# Designing a nanobody against a DUF2218 domain-containing protein

Target sequence: MGMISASNAVRTATGMIRRLKPGYRLELLSFKKDRSVTITRLGPGSLVVAEAGFEHHRWEVGEDEALRLLRDAIDREFPRSHQLRFSVRQDAGAE

Starting binder, numbered sequentially rather than by an antibody scheme: EVQLVESGGGVVQPGGSLRLSCVASRITISKNYMAWYRQTPGNQRDWLATITTSGKTYYADSVKGRFTVSRDNAKNTVYLQMNSLRPEDTALYYCRDLLNLYWGQGTLVTVSS

A model of the two together, with the target as the first chain:
């Protein structure tokens, strides 16, 4: 898990979504890890966007809607963050 | 902690069929995204199929038309029906919870004459 600037979060995540394999999750976390926005690929053309923090949502959507929901969730959950934690992972316990 | 227990693996002849089961605890499969994977020695686990909360299904090209994922919500169980089995389907088969990213223990399928 690395750190990225919050201003690059949407661009970085958008570039990675097309490359997510089924069962992989892209995660954006606040520095304290108390707020998150994630995208998980379920299969071809199927993604789950989830947010947990100021709001709690989970949507099963196609790729275009996932990008819109991602942008909105990042704006809601990281309005004052300068840096975010960023990772792509397959396993809950992988470090 | 999520617990996933696969069963139904065994030895079957080419062209045969098997049905695998995955019993889940501490999650409700109808509110989750459940998937099947398989692994041969020395290789990464390959995704095979997913069933979503709405019951939509997705398949890898290598198994499309031969494998069917389904579920029984009352039994909190996910199934993988495997038909027209081939020797290259020999593998350790895993159930997976895509929401919490947990794996089952695996069940061995051997397709051999």
């Amino acid at each position: 898990m690395g750190m990225i600037s919050a201003s690059n979060a949407v661009r970085t995540a958008t570039g990675m979504i097309r490359r997510l394999k089924p069962g992989y999750r892209l995660e954006l976390l606040s520095f304290k890890k108390d707020r998150s926005v994630t995208i998980t690929r379920l299969g071809p053309g199927s993604l789950v966007v989830a947010e947990a923090g100021f709001e709690h949502h989970r949507w099963e959507v196609g790729e275009d809607e996932a990008l819109r929901l991602l942008r909105d969730a990042i704006d809601r959950e990281f309005p004052r963050s300068h840096q975010l934690r960023f990772s792509v992972r397959q396993d809950a316990g992988a470090e | 902690e999520v617990q996933l227990v696969e069963s139904g693996g065994g030895v079957v002849q080419p062209g045969g069929s098997l049905r695998l089961s995955c019993v889940a605890s501490r999650i409700t499969i109808s509110k989750n995204y459940m998937a099947w994977y398989r692994q041969t020695p020395g290789n990464q686990r390959d995704w095979l199929a997913t069933i979503t909360t709405s019951g939509k299904t997705y398949y890898a090209d290598s198994v499309k038309g031969r494998f069917t994922v389904s579920r029984d919500n009352a039994k909190n169980t996910v199934y993988l029906q495997m038909n027209s089995l081939r020797p290259e389907d020999t593998a350790l088969y895993y159930c997976r919870d895509l929401l919490n990213l947990y794996w089952g223990q695996g069940t061995l399928v051997t397709v051999s004459s």

All structures and outcomes described here were computed, and remain predictions unverified by experiment.

## Design 1

The starting binder received p.Tyr33Ser, p.Thr50Ile and p.Leu101Ser. In CDR1, Tyr33 had rested against target Leu42 and Val48. In CDR2, Thr50 had touched target Leu42 and hydrogen-bonded to its backbone. In CDR3, Leu101 had contacted target Arg25, Asp91 and Ala92, pairing backbones with the last.

Relative to the start, these substitutions were predicted to strongly disfavor complex formation, so the starting binder remained the working design. No reliable binding arrangement emerged. Loss of the Thr50 hydroxyl or of nonpolar contact may have contributed.

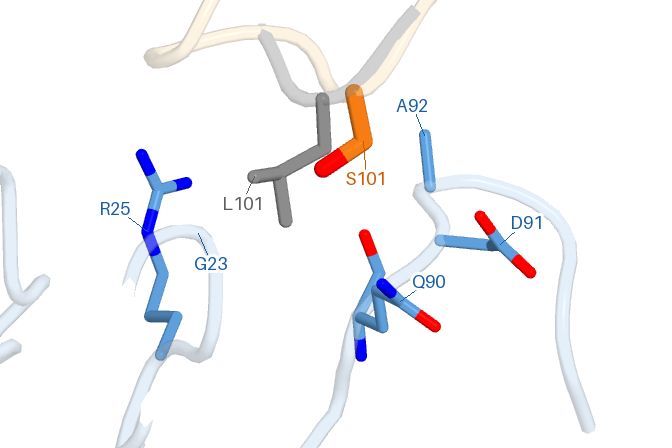
Binder p.Leu101Ser overlaid on the earlier pose, with the old side chain gray, the new one orange, and target residues including Arg25, Asp91 and Ala92 blue. In every panel, a dashed line is a polar contact in that particular model; the discussion ignores those that don't recur across predictions.

## Design 2

This design combined p.Tyr33Asp, p.Ser54Leu and p.Arg96Asn. Binder Tyr33 had covered target Leu42 and Val48, and Ser54 in CDR2 had grazed target Glu60. Arg96 in CDR3 had lain against target Gly23 and Gln90, hydrogen-bonding to both backbones.

The predicted effect was much weaker binding, and the substitutions were dropped. The binder could not be placed with confidence. Plausibly, aspartate suited the nonpolar patch poorly, or asparagine lacked arginine's reach.

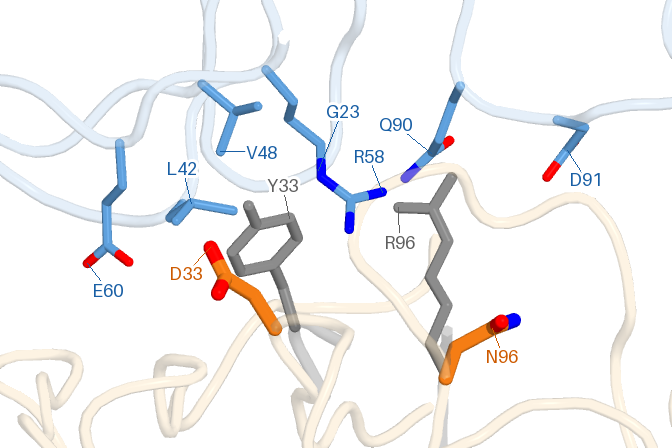
Binder p.Tyr33Asp and p.Arg96Asn overlaid on the earlier pose, near target Gly23, Leu42, Val48 and Gln90.

## Design 3

Next came p.Tyr33Phe, p.Thr50Glu and p.Leu99Ile. Binder Tyr33 and Thr50 had both met target Leu42. Leu99 in CDR3 had leaned on target Arg58 while its backbone hydrogen-bonded to target Arg25.

The mutant was expected to bind far less avidly than the working design and was set aside. Its contacts were uncertain, but placing a charged glutamate beside target Leu42 seemed a likelier cause than the two conservative changes.

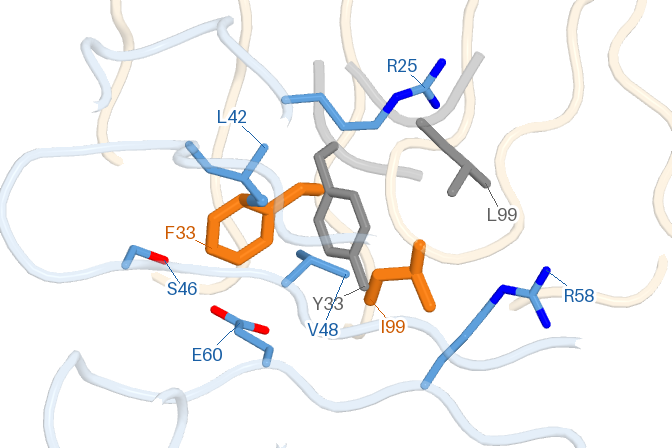
Binder p.Tyr33Phe and p.Leu99Ile with target Arg25, Leu42, Val48 and Arg58.

## Design 4

The substitutions were p.Lys31Ser in CDR1, and p.Thr53Val and p.Tyr58Leu in CDR2. Binder Lys31 and Thr53 had only brushed target Arg58 and Glu60, respectively. Binder Tyr58 had sat against target Gly43 and Ser46.

With all three present, the binder's hold was predicted to tighten, and this became the working design. Binder Leu58 kept tyrosine's partners and also reached target Leu42, while the unchanged binder Ser54 gained a hydrogen bond to target Glu60. Binder Ser31 and Val53 stayed peripheral. The leucine-to-leucine contact and the new bond could both have helped, although no substitution was tested alone.

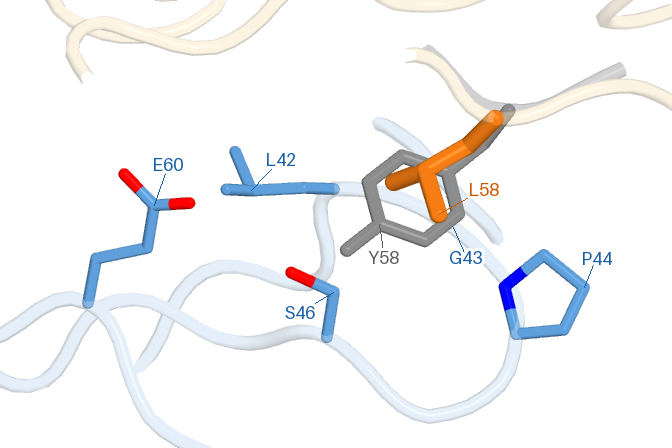
Binder p.Tyr58Leu with target Leu42, Gly43 and Ser46.

## Design 5

This design introduced p.Ser31Gln, p.Ser54Leu and p.Leu99Asp. Binder Ser31 had skimmed target Arg58, and binder Ser54 had hydrogen-bonded to target Glu60. Binder Leu99 had contacted target Arg58 and, through its backbone, target Arg25.

The computed verdict was that binding worsened, so the working design stood. Binder Asp99 kept the backbone bond and formed a salt bridge with target Arg58, which also bonded to the backbone of binder Gln31. Binder Leu54 and Tyr33 pressed against target Glu60, but the serine's hydrogen bond was gone, and binder Leu98 lost touch with target Gly23. Crowding a carboxylate while removing one of its partners may have cost more than the salt bridge repaid.

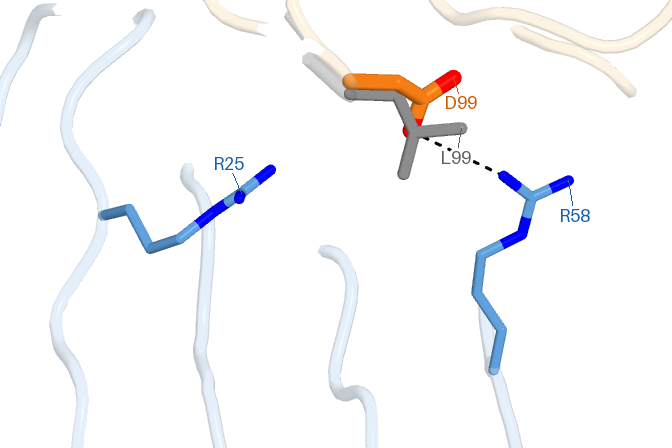
Binder p.Leu99Asp with target Arg25 and Arg58.

## Design 6

Here p.Tyr33Met accompanied p.Thr50Ile and p.Arg96Met. In the working design, binder Tyr33 had touched target Leu42, Val48 and Arg58. Binder Thr50 had bonded to the target backbone at Leu42, and binder Arg96 at Gly23 and Gln90.

Compared with the working design, the set seemed in the model to greatly disfavor complex formation, and it was discarded. No dependable pose resulted. Neither isoleucine nor methionine can donate a side-chain hydrogen bond, which probably left those backbone groups without partners.

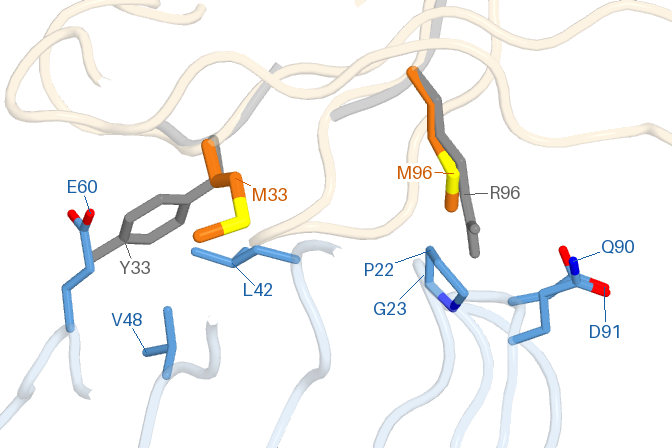
Binder p.Tyr33Met and p.Arg96Met overlaid on the earlier pose, near target Gly23, Leu42, Val48 and Gln90.

## Design 7

The binder received p.Tyr33Ser, p.Leu99Ile and p.Leu101Phe. Its Tyr33 had contacted target Leu42, Val48 and Arg58, and its Leu99 target Arg25 and Arg58. Its Leu101 had lain along target Arg25 and Arg89 through Ala92, with a backbone bond to the alanine.

The likely effect, as modelled, was stronger binding, and this became the working design. Binder Phe101 lay against target Arg25, Arg89, Gln90 and Asp91. Binder Ser33 retained only target Leu42, and binder Ile99 only its backbone bond to target Arg25. Contacts with target Ala92 disappeared, as did those of binder Leu98 with target Gly23 and Arg25.

These contact changes, being losses, did not explain the gain. An aromatic ring may have suited the flat faces of the neighboring arginines, but its contribution was not isolated. The result did show that serine was acceptable at binder position 33, shifting suspicion in design 1 toward the other substitutions.

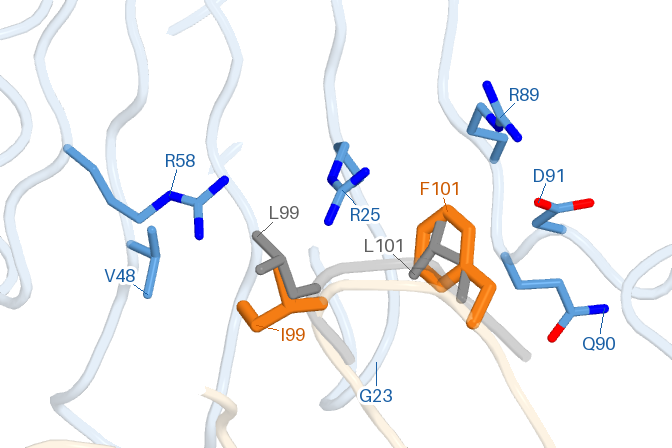
Binder p.Leu101Phe and p.Leu99Ile with target Arg25, Arg58, Arg89, Gln90 and Asp91.

## Design 8

Three substitutions fell in CDR2: p.Thr50Leu, p.Val53Glu and p.Ser54Thr. Binder Thr50 had bonded to the backbone of target Leu42. Binder Val53 had grazed target Glu60, which binder Ser54 held through both backbone and side chain.

This mutant was predicted to bind much less avidly than the working design and was not kept. Its placement was unresolved. Leucine lacked threonine's hydroxyl, and the added glutamate may have repelled target Glu60.

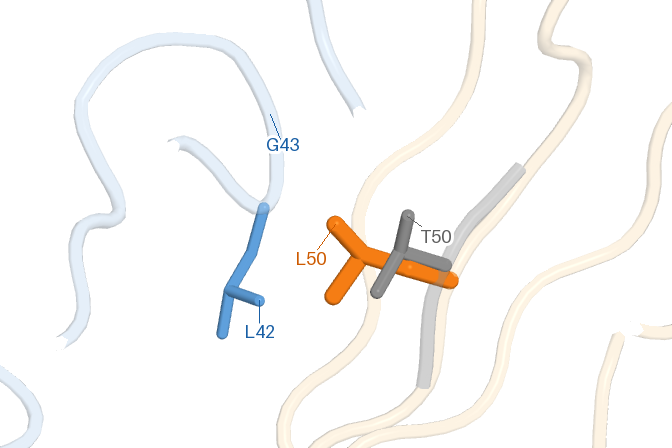
Binder p.Thr50Leu with target Leu42 and Gly43.

## Design 9

CDR3 received p.Leu98Phe, p.Ile99Thr and p.Phe101Gly. Binder Leu98 had touched target Leu42, and the backbone of binder Ile99 had bonded to target Arg25. Binder Phe101 had covered target Arg25 and Arg89 through Asp91.

With these changes, the hold on the target was expected to loosen, and they were dropped. Binder Phe98 added contacts with target Pro22 and Gly23, but binder Thr99 lost the backbone bond and Gly101 had no stable partner. Binder Ser33 also left target Leu42, and binder Arg96 lost its bond to target Gln90. The new ring apparently could not offset these losses.

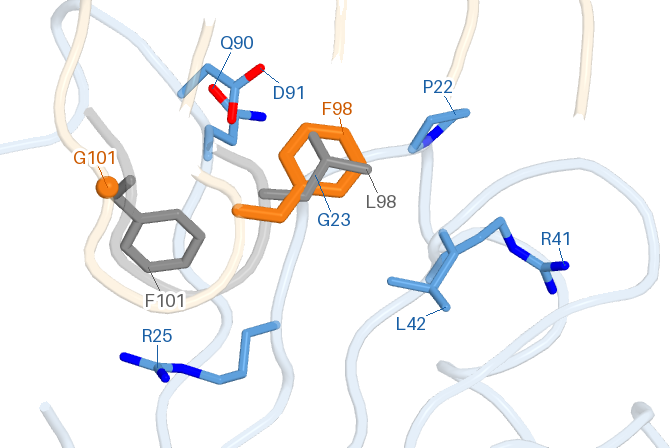
Binder p.Leu98Phe and p.Phe101Gly with target Pro22, Gly23, Arg25, Leu42 and Asp91.

## Design 10

This design combined p.Ser33Pro, p.Ile99Asn and p.Phe101Gly. Binder Ser33 had met target Leu42. Binder Ile99 and Phe101 had both engaged target Arg25, with the ring extending over target Arg89 through Asp91.

The modelled verdict was poorer binding, leaving the working design in place. Binder Pro33 kept its contact, and binder Asn99 added a hydrogen bond to target Arg58. Binder Arg96 settled against target Gln90, and binder Leu98 regained its backbone bond to target Arg25. Binder Gly101, however, only skimmed target Asp91 and Gly93. As in design 9, removing the ring, and perhaps making the loop more flexible, was the likeliest cost.

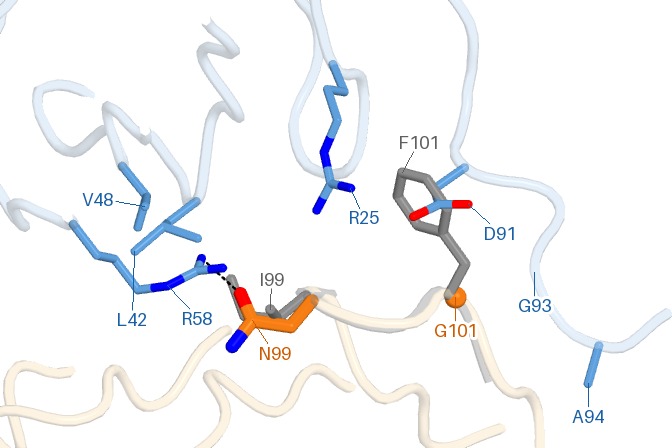
Binder p.Phe101Gly and p.Ile99Asn with target Arg25, Arg58, Asp91 and Gly93.

## Design 11

The substitutions were p.Thr52Glu, p.Leu98Ile and p.Phe101Ile. Thr52 in CDR2 had touched target Leu42 and Glu60, hydrogen-bonding to the latter. Binder Leu98 had also met target Leu42, while binder Phe101 had rested on target Arg25 and Arg89 through Asp91.

Relative to the working design, the trio was predicted to sharply disfavor complex formation and was rejected. No trustworthy complex emerged. Replacing a hydrogen-bond donor beside target Glu60 with another negative charge offered a plausible explanation.

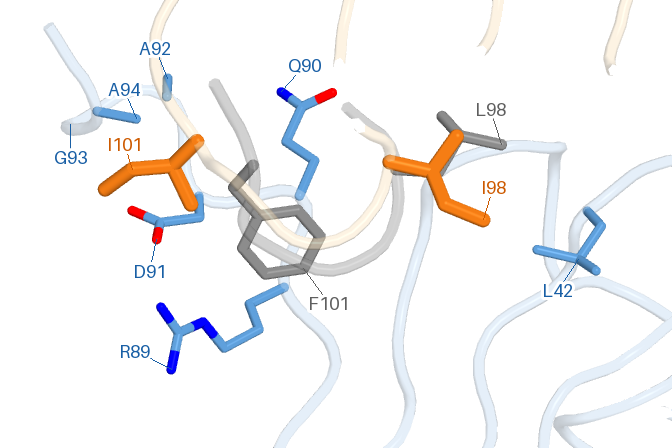
Binder p.Phe101Ile and p.Leu98Ile overlaid on the earlier pose, near target Leu42, Arg89, Gln90 and Asp91.

## Design 12

Next were p.Thr50Met, p.Leu58Asp and p.Arg96His. Binder Thr50 and Arg96 had bonded to the target backbone at Leu42 and Gln90, respectively. Binder Leu58 had contacted target Leu42, Gly43 and Ser46.

The expected effect was far weaker binding, so none was retained. Binder Met50 touched target Leu42 and Gly43 without the hydrogen bond, binder Asp58 met only target Pro44, and binder His96 scarcely reached target Asp91. Binder Ser54 lost its backbone bond to target Glu60. New hydrogen bonds, from binder Trp47 to target Leu42 and from binder Lys56 to target Gly45 and Ser46, apparently could not replace the original anchors.

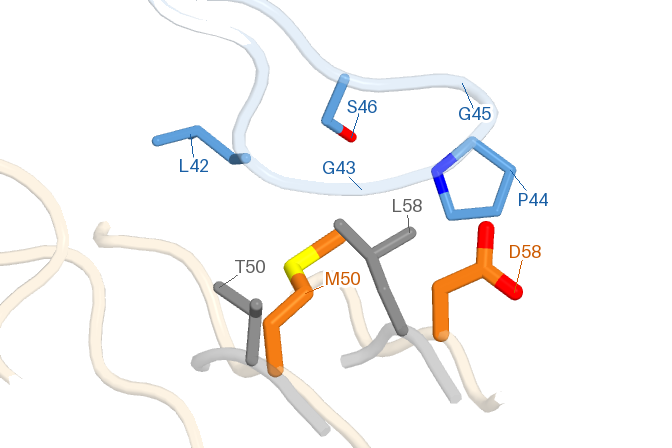
Binder p.Leu58Asp and p.Thr50Met with target Leu42, Gly43, Pro44 and Ser46.

## Design 13

This design carried p.Thr52Asp, p.Phe101Tyr and p.Tyr102Gln. Binder Thr52 had bonded to target Glu60, and binder Phe101 had covered target Arg25 and Arg89 through Asp91. Tyr102 in CDR3 had made no lasting contact.

By prediction, the mutant bound far less avidly than the working design, and it was set aside. Its binding geometry was uncertain. As in design 11, repulsion from target Glu60 was a reasonable suspect, so tyrosine at binder position 101 could not be judged separately.

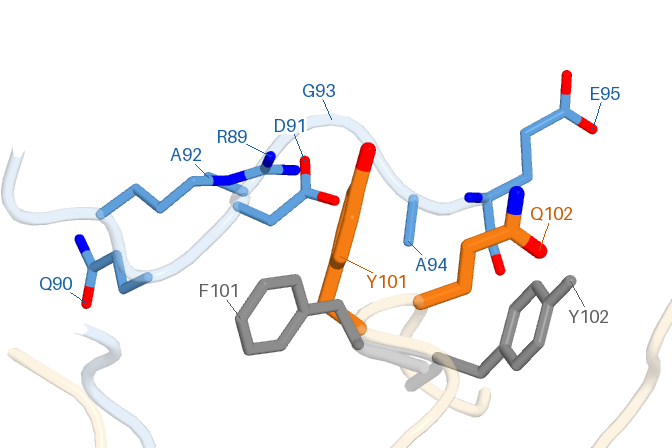
Binder p.Phe101Tyr and p.Tyr102Gln overlaid on the earlier pose, near target Arg89 through Glu95.

## Design 14

CDR2 received p.Thr50Leu, p.Ser54Arg and p.Leu58Ile. Binder Thr50 and Ser54 had hydrogen-bonded to target Leu42 and Glu60, respectively, and binder Leu58 had lain against target Leu42, Gly43 and Ser46.

With these present, the modelled hold loosened greatly, and the working design was unchanged. No contacts could be assigned reliably. Although arginine could in principle pair with target Glu60, the design shared the loss of the Thr50 hydroxyl with several earlier large setbacks, suggesting a common cause.

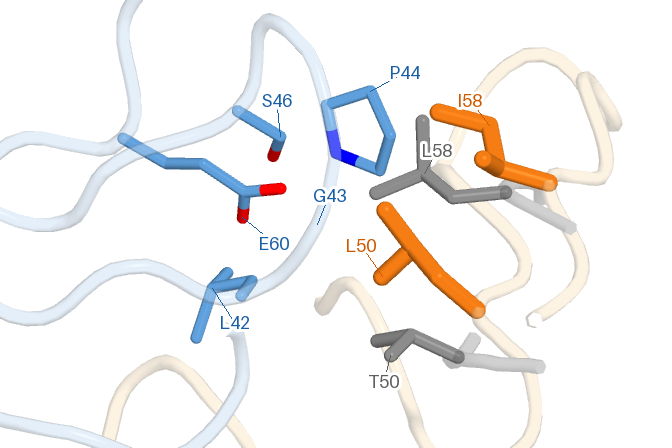
Binder p.Leu58Ile and p.Thr50Leu with target Leu42, Gly43 and Ser46.

## Design 15

Here the substitutions were p.Val53Asn, p.Ser54Tyr and p.Leu58Arg. Binder Val53 had brushed target Glu60, binder Ser54 had bonded to it, and binder Leu58 had covered target Leu42, Gly43 and Ser46.

The predicted verdict was much worse binding, and the design was discarded. The model settled on no clear arrangement. Tyrosine may have been too bulky for serine's place, and arginine too polar for leucine's.

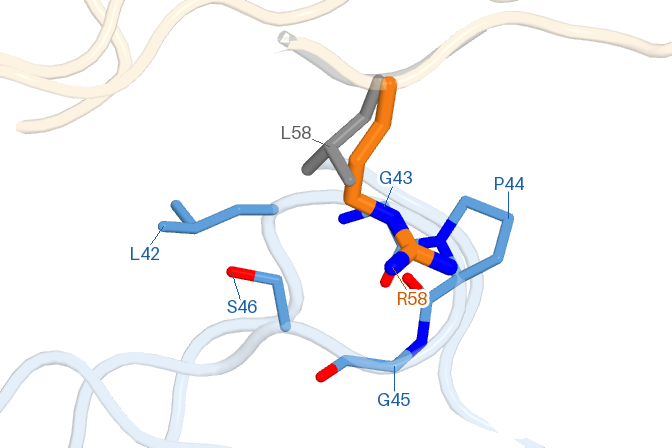
Binder p.Leu58Arg overlaid on the earlier pose, near target Leu42 through Ser46.

## Design 16

This design joined p.Val53Asn, p.Leu58Lys and p.Leu98Lys. Binder Val53 had lightly touched target Glu60, while binder Leu58 and Leu98 had both pressed on target Leu42.

Against the working design, these substitutions were computed to heavily disfavor complex formation and were dropped. No convincing pose was found. Two charged lysines were probably poor neighbors for the hydrophobic target Leu42.

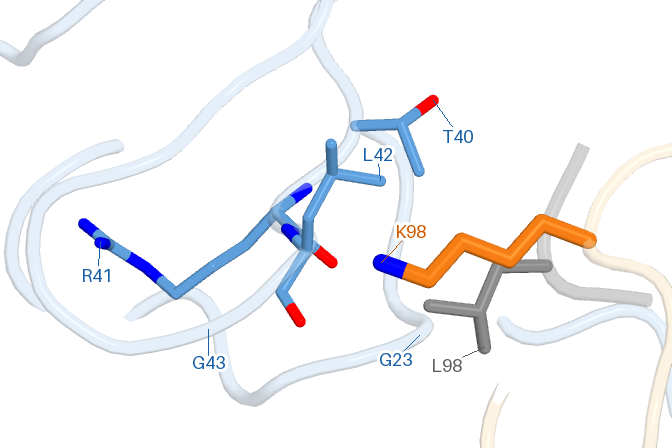
Binder p.Leu98Lys overlaid on the earlier pose, near target Gly23, Arg41 and Leu42.

## What this target wants from a binder

The best overall was design 7, predicted to bind far better than the start. It carried p.Lys31Ser, p.Thr53Val and p.Tyr58Leu from design 4, plus p.Tyr33Ser, p.Leu99Ile and p.Leu101Phe.

Final sequence: EVQLVESGGGVVQPGGSLRLSCVASRITISSNSMAWYRQTPGNQRDWLATITVSGKTLYADSVKGRFTVSRDNAKNTVYLQMNSLRPEDTALYYCRDLINFYWGQGTLVTVSS

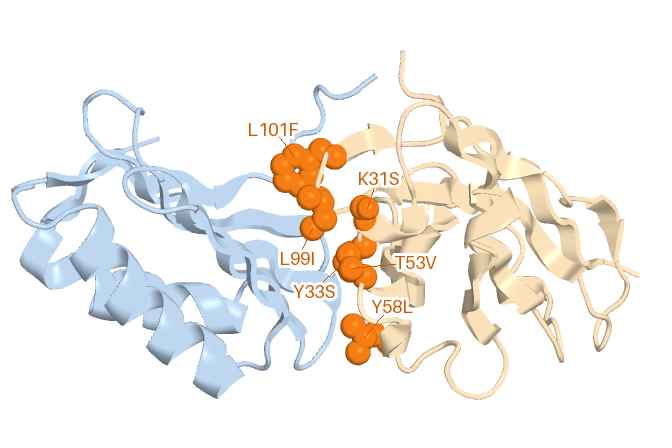
The final complex, with the target pale blue, the binder pale orange, and side chains that differ from the start as orange spheres.

Because substitutions always came in groups, each positional preference remained an inference. The predictions favored uncharged side chains around target Leu42, particularly leucines at binder positions 58 and 98, while a small serine sufficed at 33. They favored small hydroxyl-bearing residues in CDR2: Thr50 for the backbone of target Leu42, and Thr52 and Ser54 for target Glu60.

In CDR3, they favored Arg96 reaching the backbone of target Gln90, Ile99 offering its backbone to target Arg25, and Phe101 lying against target Arg25 and Arg89 through Asp91. Binder framework residues Tyr37 and Trp47 also met the target around Pro22 but were never varied.

The predictions went against every design that replaced binder Thr50, Ser54 or Arg96. They also favored avoiding acidic residues near target Glu60, charges around target Leu42, and glycine at binder position 101.